# Nanobody design against arsenate reductase

The target is arsenate reductase, an enzyme that reduces arsenate to arsenite.

Target sequence: MSVSVYGIPNCDTVRKARNWLTQNNITHSFCDIRKEPLSQELLAGWLATAGSDVLLNKRSSTWRQLSPAEQQTTATADVIRLLQTYPILLKRPVLVAADSLLVGFNQQQWQQQLEVSE

Starting nanobody (VHH): EVQLVESGGGLVQPGGSLRLSCAASGFTLRYTAMSWVRQAPGKGLEWIGRIDPYGITTYNPSLESLVTISRDNSKNTLYLQMNSLRAEDTATYYCARGRAARPSYSVSDLKYWGQGTTVTVSS

Predicted starting complex, target first:
């Protein structure tokens, strides 16, 4: 079973998500998005699945400081460059599993999308 | 609660085509791999194929030329297009999903099932 969690370790939602995974005996690896660059291929897949509206953290102060043109960007390549330039703009956590992709922690959603007990 | 409801089955002549639908509720379909399975009368379950969250399809090699799996994420609905149908394709067709943390490439990997829709291929 290969589950990866992407985020920032001190973020409240990331901590809640990882605690929930541990409490439900779901082993996972953690990737700190500030320390390891996210590849174009990984981001393209996430964007194709979830869309930029879901994947972008528009509540970040970094988002509010972007130009209006940057805030209106919808082209996949441009969104990827934005997320690679400003990793803090990624909605956190992102959970990657063999058969699922989840963006942002919602306990009810994660319960329904993931099998938490055998 | 996770629910899957198949529809679109019926009587079709050999050589005909049919599209089955699977309406999903209680989860967001596009974030989870989805599968189709069938069971011919008196036979075991036969895995047809799957579509993953990235839109990549994988098929049972014996059925690959006959079927296409797709989805409409705005309707939370999975589809199975079947072409050039033969009498041996008479079966109950199910949509299903597995435990999302592990891959689902066989019937034994699937946990949530619909009630099925019956396709009869007959002259």
């Amino acid at each position: 079973m290969s589950v990866s969690v992407y985020g920032i370790p001190n973020c409240d939602t990331v901590r809640k998500a990882r605690n929930w995974l541990t409490q439900n005996n779901i082993t996972h690896s953690f990737c700190d998005i500030r320390k390891e660059p996210l590849s174009q291929e990984l981001l393209a897949g996430w964007l194709a699945t979830a869309g930029s509206d879901v994947l972008l953290n528009k509540r970040s102060s970094t988002w509010r400081q972007l130009s209006p043109a940057e805030q209106q960007t919808t082209a996949t390549a441009d969104v990827i460059r934005l997320l690679q330039t400003y990793p803090i703009l990624l909605k956190r956590p992102v959970l990657v599993a063999a058969d699922s992709l989840l963006v942002g922690f919602n306990q009810q959603q994660w319960q329904q999308q993931l099998e938490v007990s055998e | 609660e996770v629910q899957l409801v198949e529809s679109g089955g019926g009587l079709v002549q050999p050589g005909g085509s049919l599209r089955l639908s699977c309406a999903a509720s209680g989860f967001t379909l596009r974030y989870t791999a989805m599968s189709w399975v069938r069971q011919a009368p008196g036979k075991g379950l036969e895995w047809i194929g799957r579509i993953d969250p990235y839109g990549i399809t994988t098929y049972n090699p014996s059925l690959e030329s006959l079927v296409t799996i797709s989805r409409d994420n705005s309707k939370n609905t999975l589809y199975l297009q079947m072409n050039s149908l033969r009498a041996e394709d008479t079966a109950t067709y199910y949509c299903a999903r597995g435990r999302a943390a592990r891959p689902s490439y066989s019937v034994s990997d699937l946990k949530y099932w619909g009630q099925g829709t019956t396709v009869t291929v007959s002259s």

The site centres on a hairpin of the target, A97 to V103, with D99 in its turn. Around it lie a helix carrying G45, T49 and A50, a second helix carrying Q112 to L114, and the loop residue E115. Numbering is sequential along each chain and follows no antibody scheme.

All structures and binding effects here are computed, not measured. Each design adds substitutions to the running best, initially the starting nanobody.

## The hairpin turn

Design 1 is P103V+S104H, in CDR3. Binder P103 rests against target A98, and S104 hydrogen-bonds to target D99 through both backbone and side chain. The modelled interface deteriorates sharply, leaving no reliable pose. Histidine may be too bulky to replace the small hydroxyl, though losing proline's rigidity could also matter.

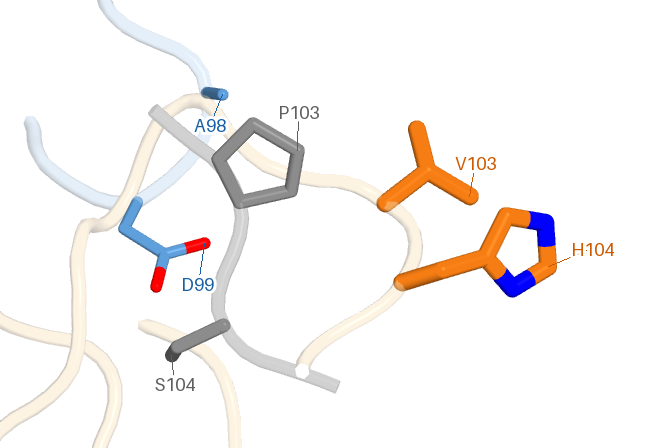
P103V+S104H laid onto the earlier pose near target A98 and D99, with old side chains gray, new ones orange and target residues blue. In every panel, a dashed line is a polar contact in that particular model; a bond that most other predictions lack is treated as absent in the text.

Design 2, S104K+K111R, changes the same serine along with K111, a CDR3 residue salt-bridged to target E115. Predicted affinity falls steeply, and the nanobody cannot be placed with confidence. Arginine preserves the charge, so the likelier difficulty is fitting a long lysine beside target D99.

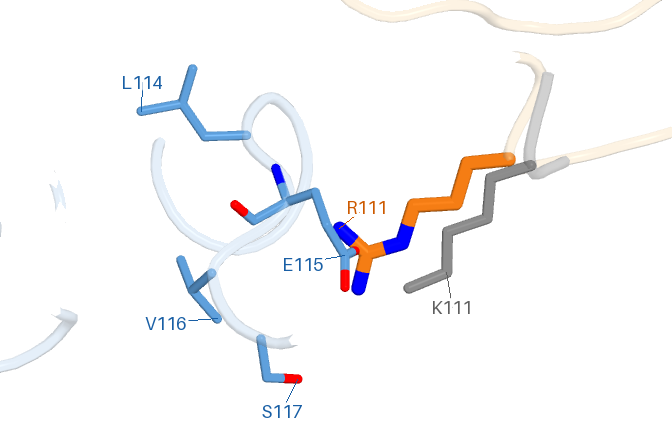
K111R laid onto the earlier pose, near target L114 to S117.

Design 3 makes P53F+P103S. In CDR2, P53 lies against target D99 and S100 and bonds through its backbone to T49, while binder P103 touches target A98. Computed binding holds about level, and the starting nanobody remains the running best. F53 keeps its predecessor's contacts and adds packing with target T49 and L101, but S103 only grazes the turn. Gains and losses may cancel, and neither proline appears indispensable.

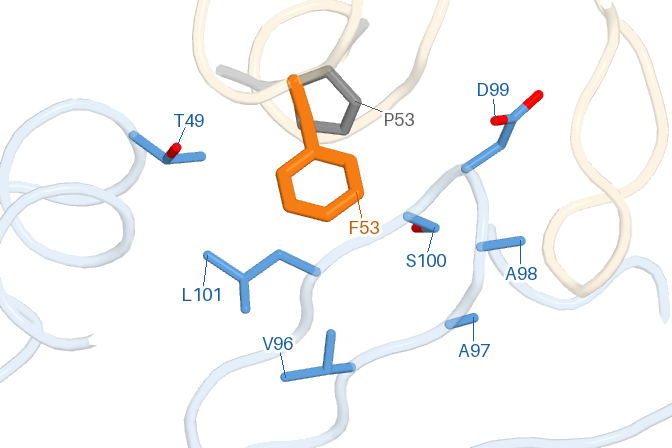
P53F among target T49 and V96 to L101.

## Between the turn and target L114

Design 4 is the single CDR3 substitution A101Y. The alanine scarcely reaches target V3, A97, A98 and L114. Predicted affinity rises, making this the running best. Y101 packs against target L114, and binder A100 gains a backbone hydrogen bond with target S100. The ring probably covers a hydrophobic patch that a methyl group leaves open.

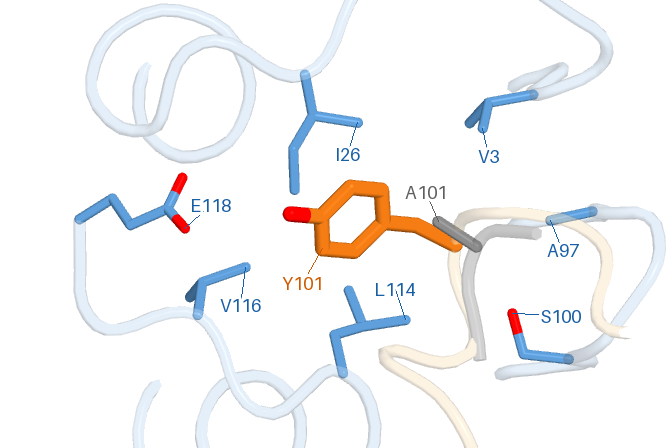
A101Y with target V3, I26, A97, S100 and L114.

In design 5, A33Y+R102Q, the CDR1 alanine being replaced sits against target D99, bonded backbone to backbone, while R102 of CDR3 only brushes that aspartate. Computed binding goes far down, and no dependable pose emerges. A tyrosine may not fit where the backbones come so close, although R102Q also removes a positive charge near the acid.

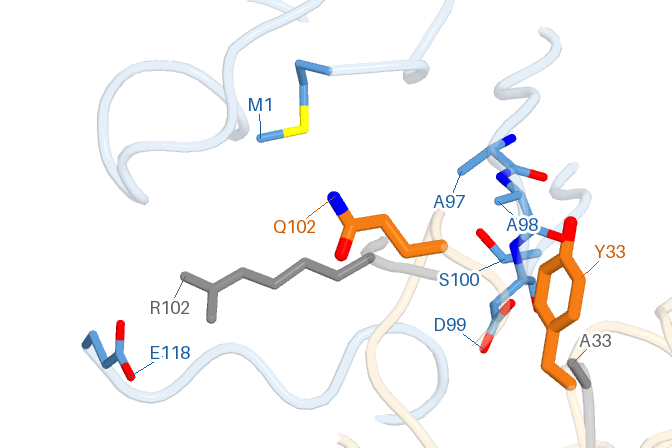
A33Y+R102Q laid onto the earlier pose, beside target A97 to S100.

Design 6 is Y101K+K111H. Binder Y101 leans on target L114, and K111 now makes only glancing contact with target E115 and S117. The modelled interface deteriorates, so Y101 stays. K101 lies against target M1 instead, H111 has no lasting partner, and the backbone bond to target S100 is lost. A charged side chain plausibly suits the hydrophobic patch poorly.

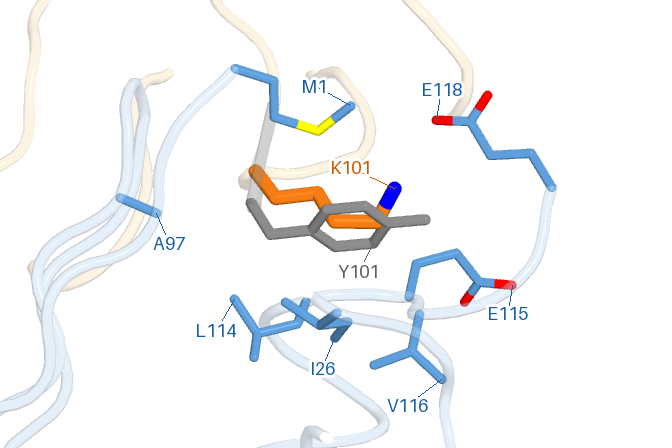
Y101K near target M1, I26, A97 and L114.

## The hairpin strand and flanking helices

Design 7 makes F27I+Y31W in CDR1. F27 skims target Q113; Y31 contacts target T49 and A50 and pairs its backbone with target L101. Computed binding goes up, and both substitutions join the running best. W31 keeps the tyrosine's contacts and spreads across target L101, L102, V103 and Q113, while I27 settles against Q113. The larger indole probably fills the space between strand and helices better, though the pair shares the credit. The gain comes despite binder T32 losing its hydrogen bond to target Q113.

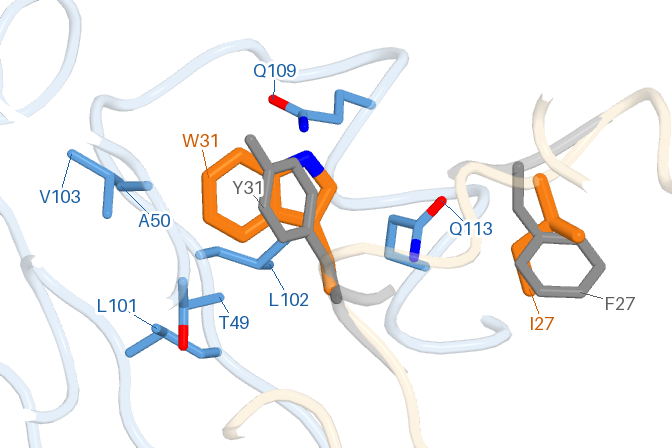
F27I+Y31W with target T49, A50, L101 to V103 and Q113.

Design 8, W31Y+R99G, replaces that broadly packed tryptophan and a CDR3 arginine resting on target E115. Predicted affinity falls a long way, with no trustworthy pose. Tyrosine at binder position 31 supports a pose in earlier designs, so the reversion seems an incomplete explanation. The glycine may also loosen CDR3.

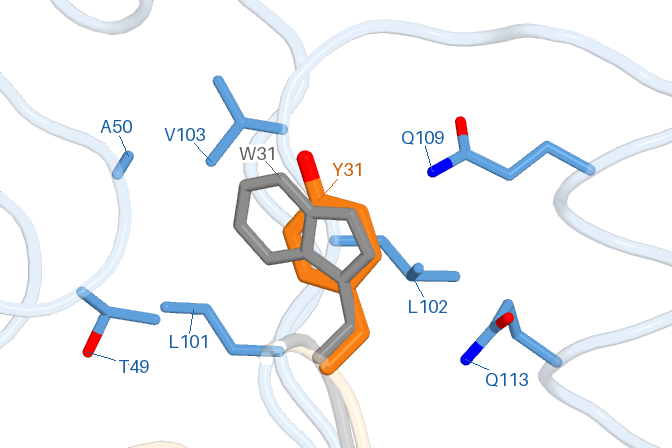
W31Y laid onto the earlier pose, among target T49, A50, L101 to V103 and Q113.

Design 9 is G98A alone, at a CDR3 glycine that hardly meets target E115. The modelled interface deteriorates severely. The nanobody adopts a different pose, in which its new alanine has no consistent target contact. Direct contacts do not explain this; the loop may need a conformation or tight spacing that glycine allows.

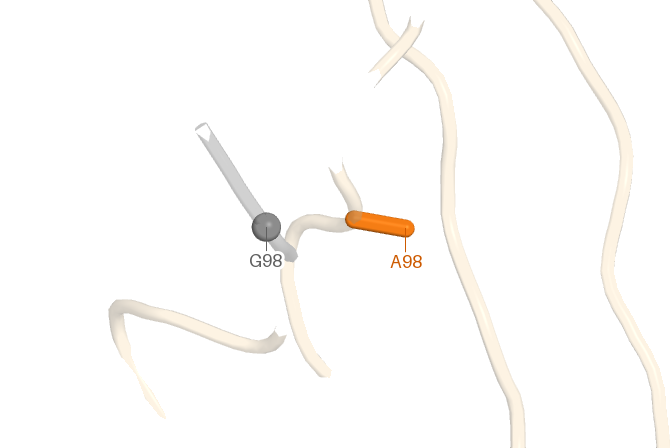
G98A with the old binder laid onto the new pose, where no target residue is near enough to draw.

Design 10 combines T32W+R97Y. T32 in CDR1 lightly touches target D99, S100 and Q113, while R97 in CDR3 bonds to the target Q113 backbone and salt-bridges E115. Computed binding drops heavily, and the pose becomes uncertain. Crowding by tryptophan and loss of the charge pair are both plausible causes.

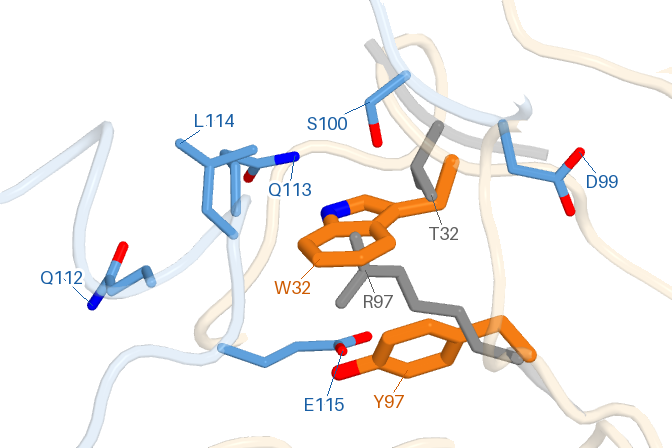
T32W+R97Y laid onto the earlier pose, near target D99, S100, Q113 and E115.

## Across the site, from target G45 to E115

Design 11 is Y54F+S104T. Y54 in CDR2 lies on target G45, and S104 still hydrogen-bonds to target D99. Predicted affinity falls sharply, and no convincing pose remains. Threonine keeps a hydroxyl, but its methyl branch may crowd the turn. That would fit the histidine and lysine results, although S104 is never changed alone.

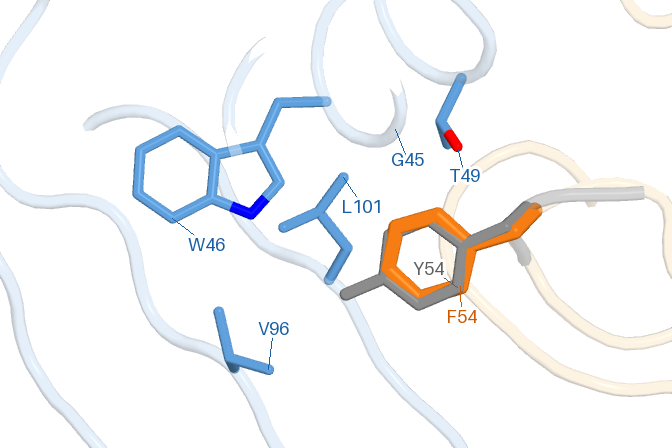
Y54F beside target G45, W46 and T49.

Design 12, Y54R+Y101L, replaces the tyrosine on target G45 and the one that now spans target M1, V3, I26 and L114, bonding to the L114 backbone. The modelled interface improves, and this becomes the running best. R54 stays on target G45 and adds a backbone hydrogen bond to T49, while binder L101 packs against target I26. Binder G26 gains a bond to target Q112, and P53 closes onto target T49 and L101. Leucine keeps its position hydrophobic, and the pair may let the loops seat better.

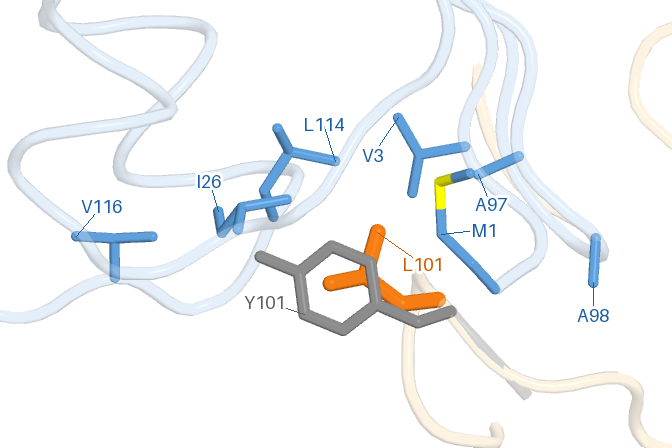
Y101L among target M1, V3, I26 and L114.

Design 13 makes W31F+Y112P. W31 bridges the target's strand and helices, and Y112 in CDR3 touches and hydrogen-bonds to target E115. Computed binding goes down steeply, leaving the placement unresolved. Phenylalanine offers less surface than tryptophan, while proline removes the hydroxyl and may distort the base of the loop.

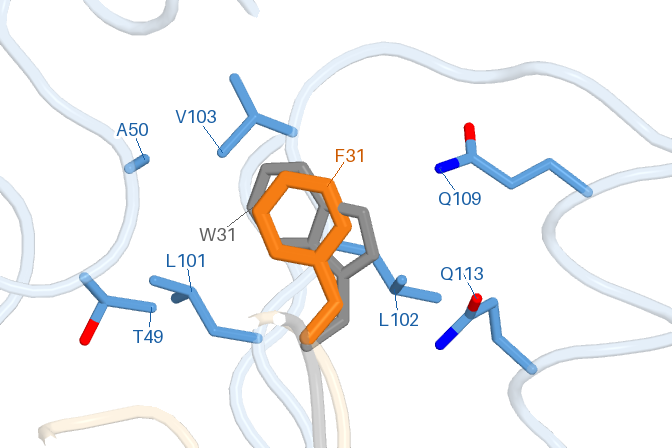
W31F with target T49, A50, L101 to V103 and Q113.

Design 14, I27F+L101A, restores two starting residues where the binder packs against target Q113 and I26, respectively. The modelled interface deteriorates greatly. Both replacements make only faint contact, and backbone bonds to target Q112 and S100 disappear. Alanine probably uncovers the hydrophobic patch again, in keeping with design 4.

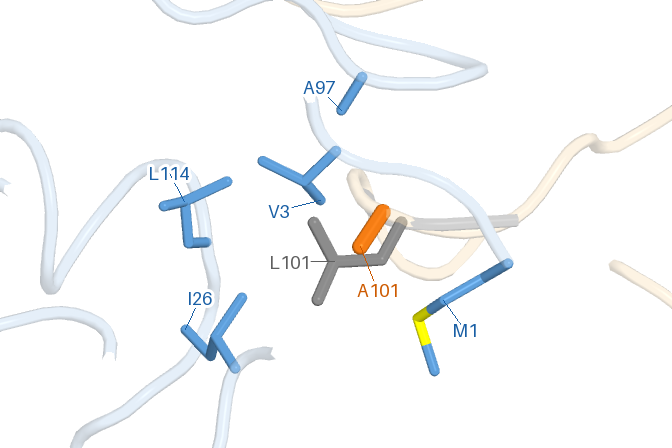
L101A near target M1, V3, I26, A97 and L114.

## The helix end at target Q112 and Q113

Design 15 is I27M+R97H. I27 sits against target Q113, and R97 links the target Q113 backbone with E115. Predicted affinity falls. M27 and H97 only graze the target, so the salt bridge is gone. Histidine, shorter and mostly neutral, is probably a poor stand-in for arginine, though methionine may contribute.

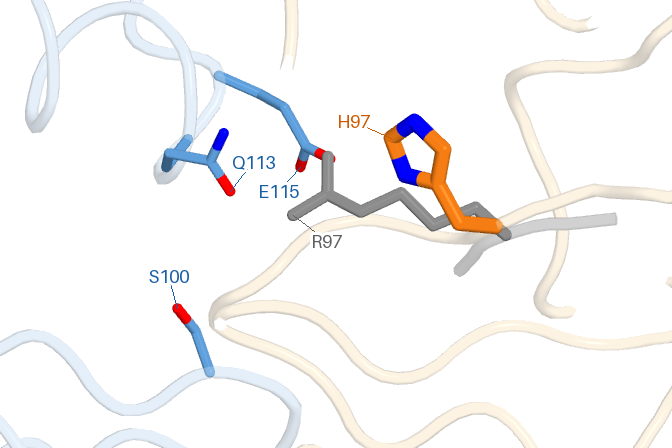
R97H with target S100, Q113 and E115.

Design 16, G26H+I27N, changes the CDR1 glycine whose backbone bonds to target Q112 and the isoleucine on target Q113. Computed binding is essentially unchanged, and the running best stands. Neither new residue holds a target contact, and binder T28 loses its bond to Q113, while binder R30 gains one to the target A50 backbone. This edge of CDR1 seems to contribute little, or its loss is offset.

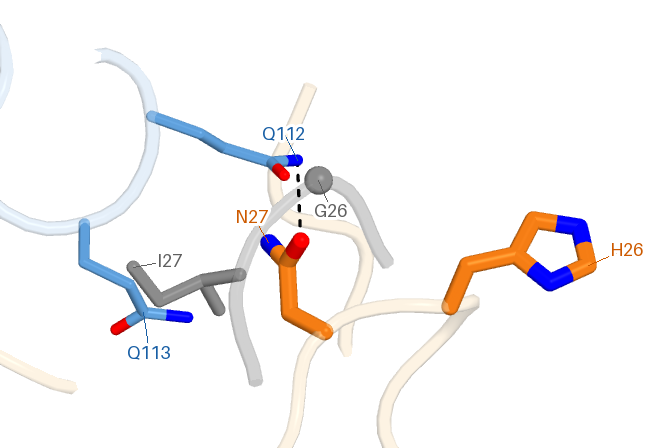
G26H+I27N beside target Q112 and Q113.

## The whole interface

The overall best is design 12, which differs from the start by F27I+Y31W+Y54R+A101L. Its interface is modelled with confidence, and its predicted affinity is far higher than the starting nanobody's.

Final sequence: EVQLVESGGGLVQPGGSLRLSCAASGITLRWTAMSWVRQAPGKGLEWIGRIDPRGITTYNPSLESLVTISRDNSKNTLYLQMNSLRAEDTATYYCARGRALRPSYSVSDLKYWGQGTTVTVSS

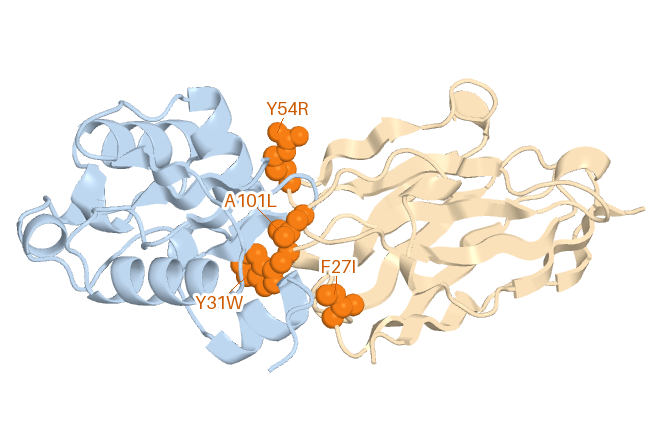
The final complex, with the target pale blue, the binder pale orange and side chains that differ from the start as orange spheres.

The predictions favor a binder that surrounds target D99, using the backbones of A33 and A100, a salt bridge from R50 and the small hydroxyl of S104. They favor tryptophan at binder position 31, across the target's strand and helices, and a sizeable uncharged residue such as leucine or tyrosine at binder position 101, on the patch around target I26 and L114. Target E115 is best met by the long, positive R97 and the hydrogen-bonding Y112. Binder positions 26, 27, 53, 54 and 103 appear more forgiving.

The predictions argue against replacing binder G98, where even alanine is costly. On the less certain evidence of paired substitutions, they also disfavor added bulk at binder positions 32, 33 and 104, a smaller ring at 31, lysine at 101, glycine at 99, proline at 112 and loss of the arginine at 97.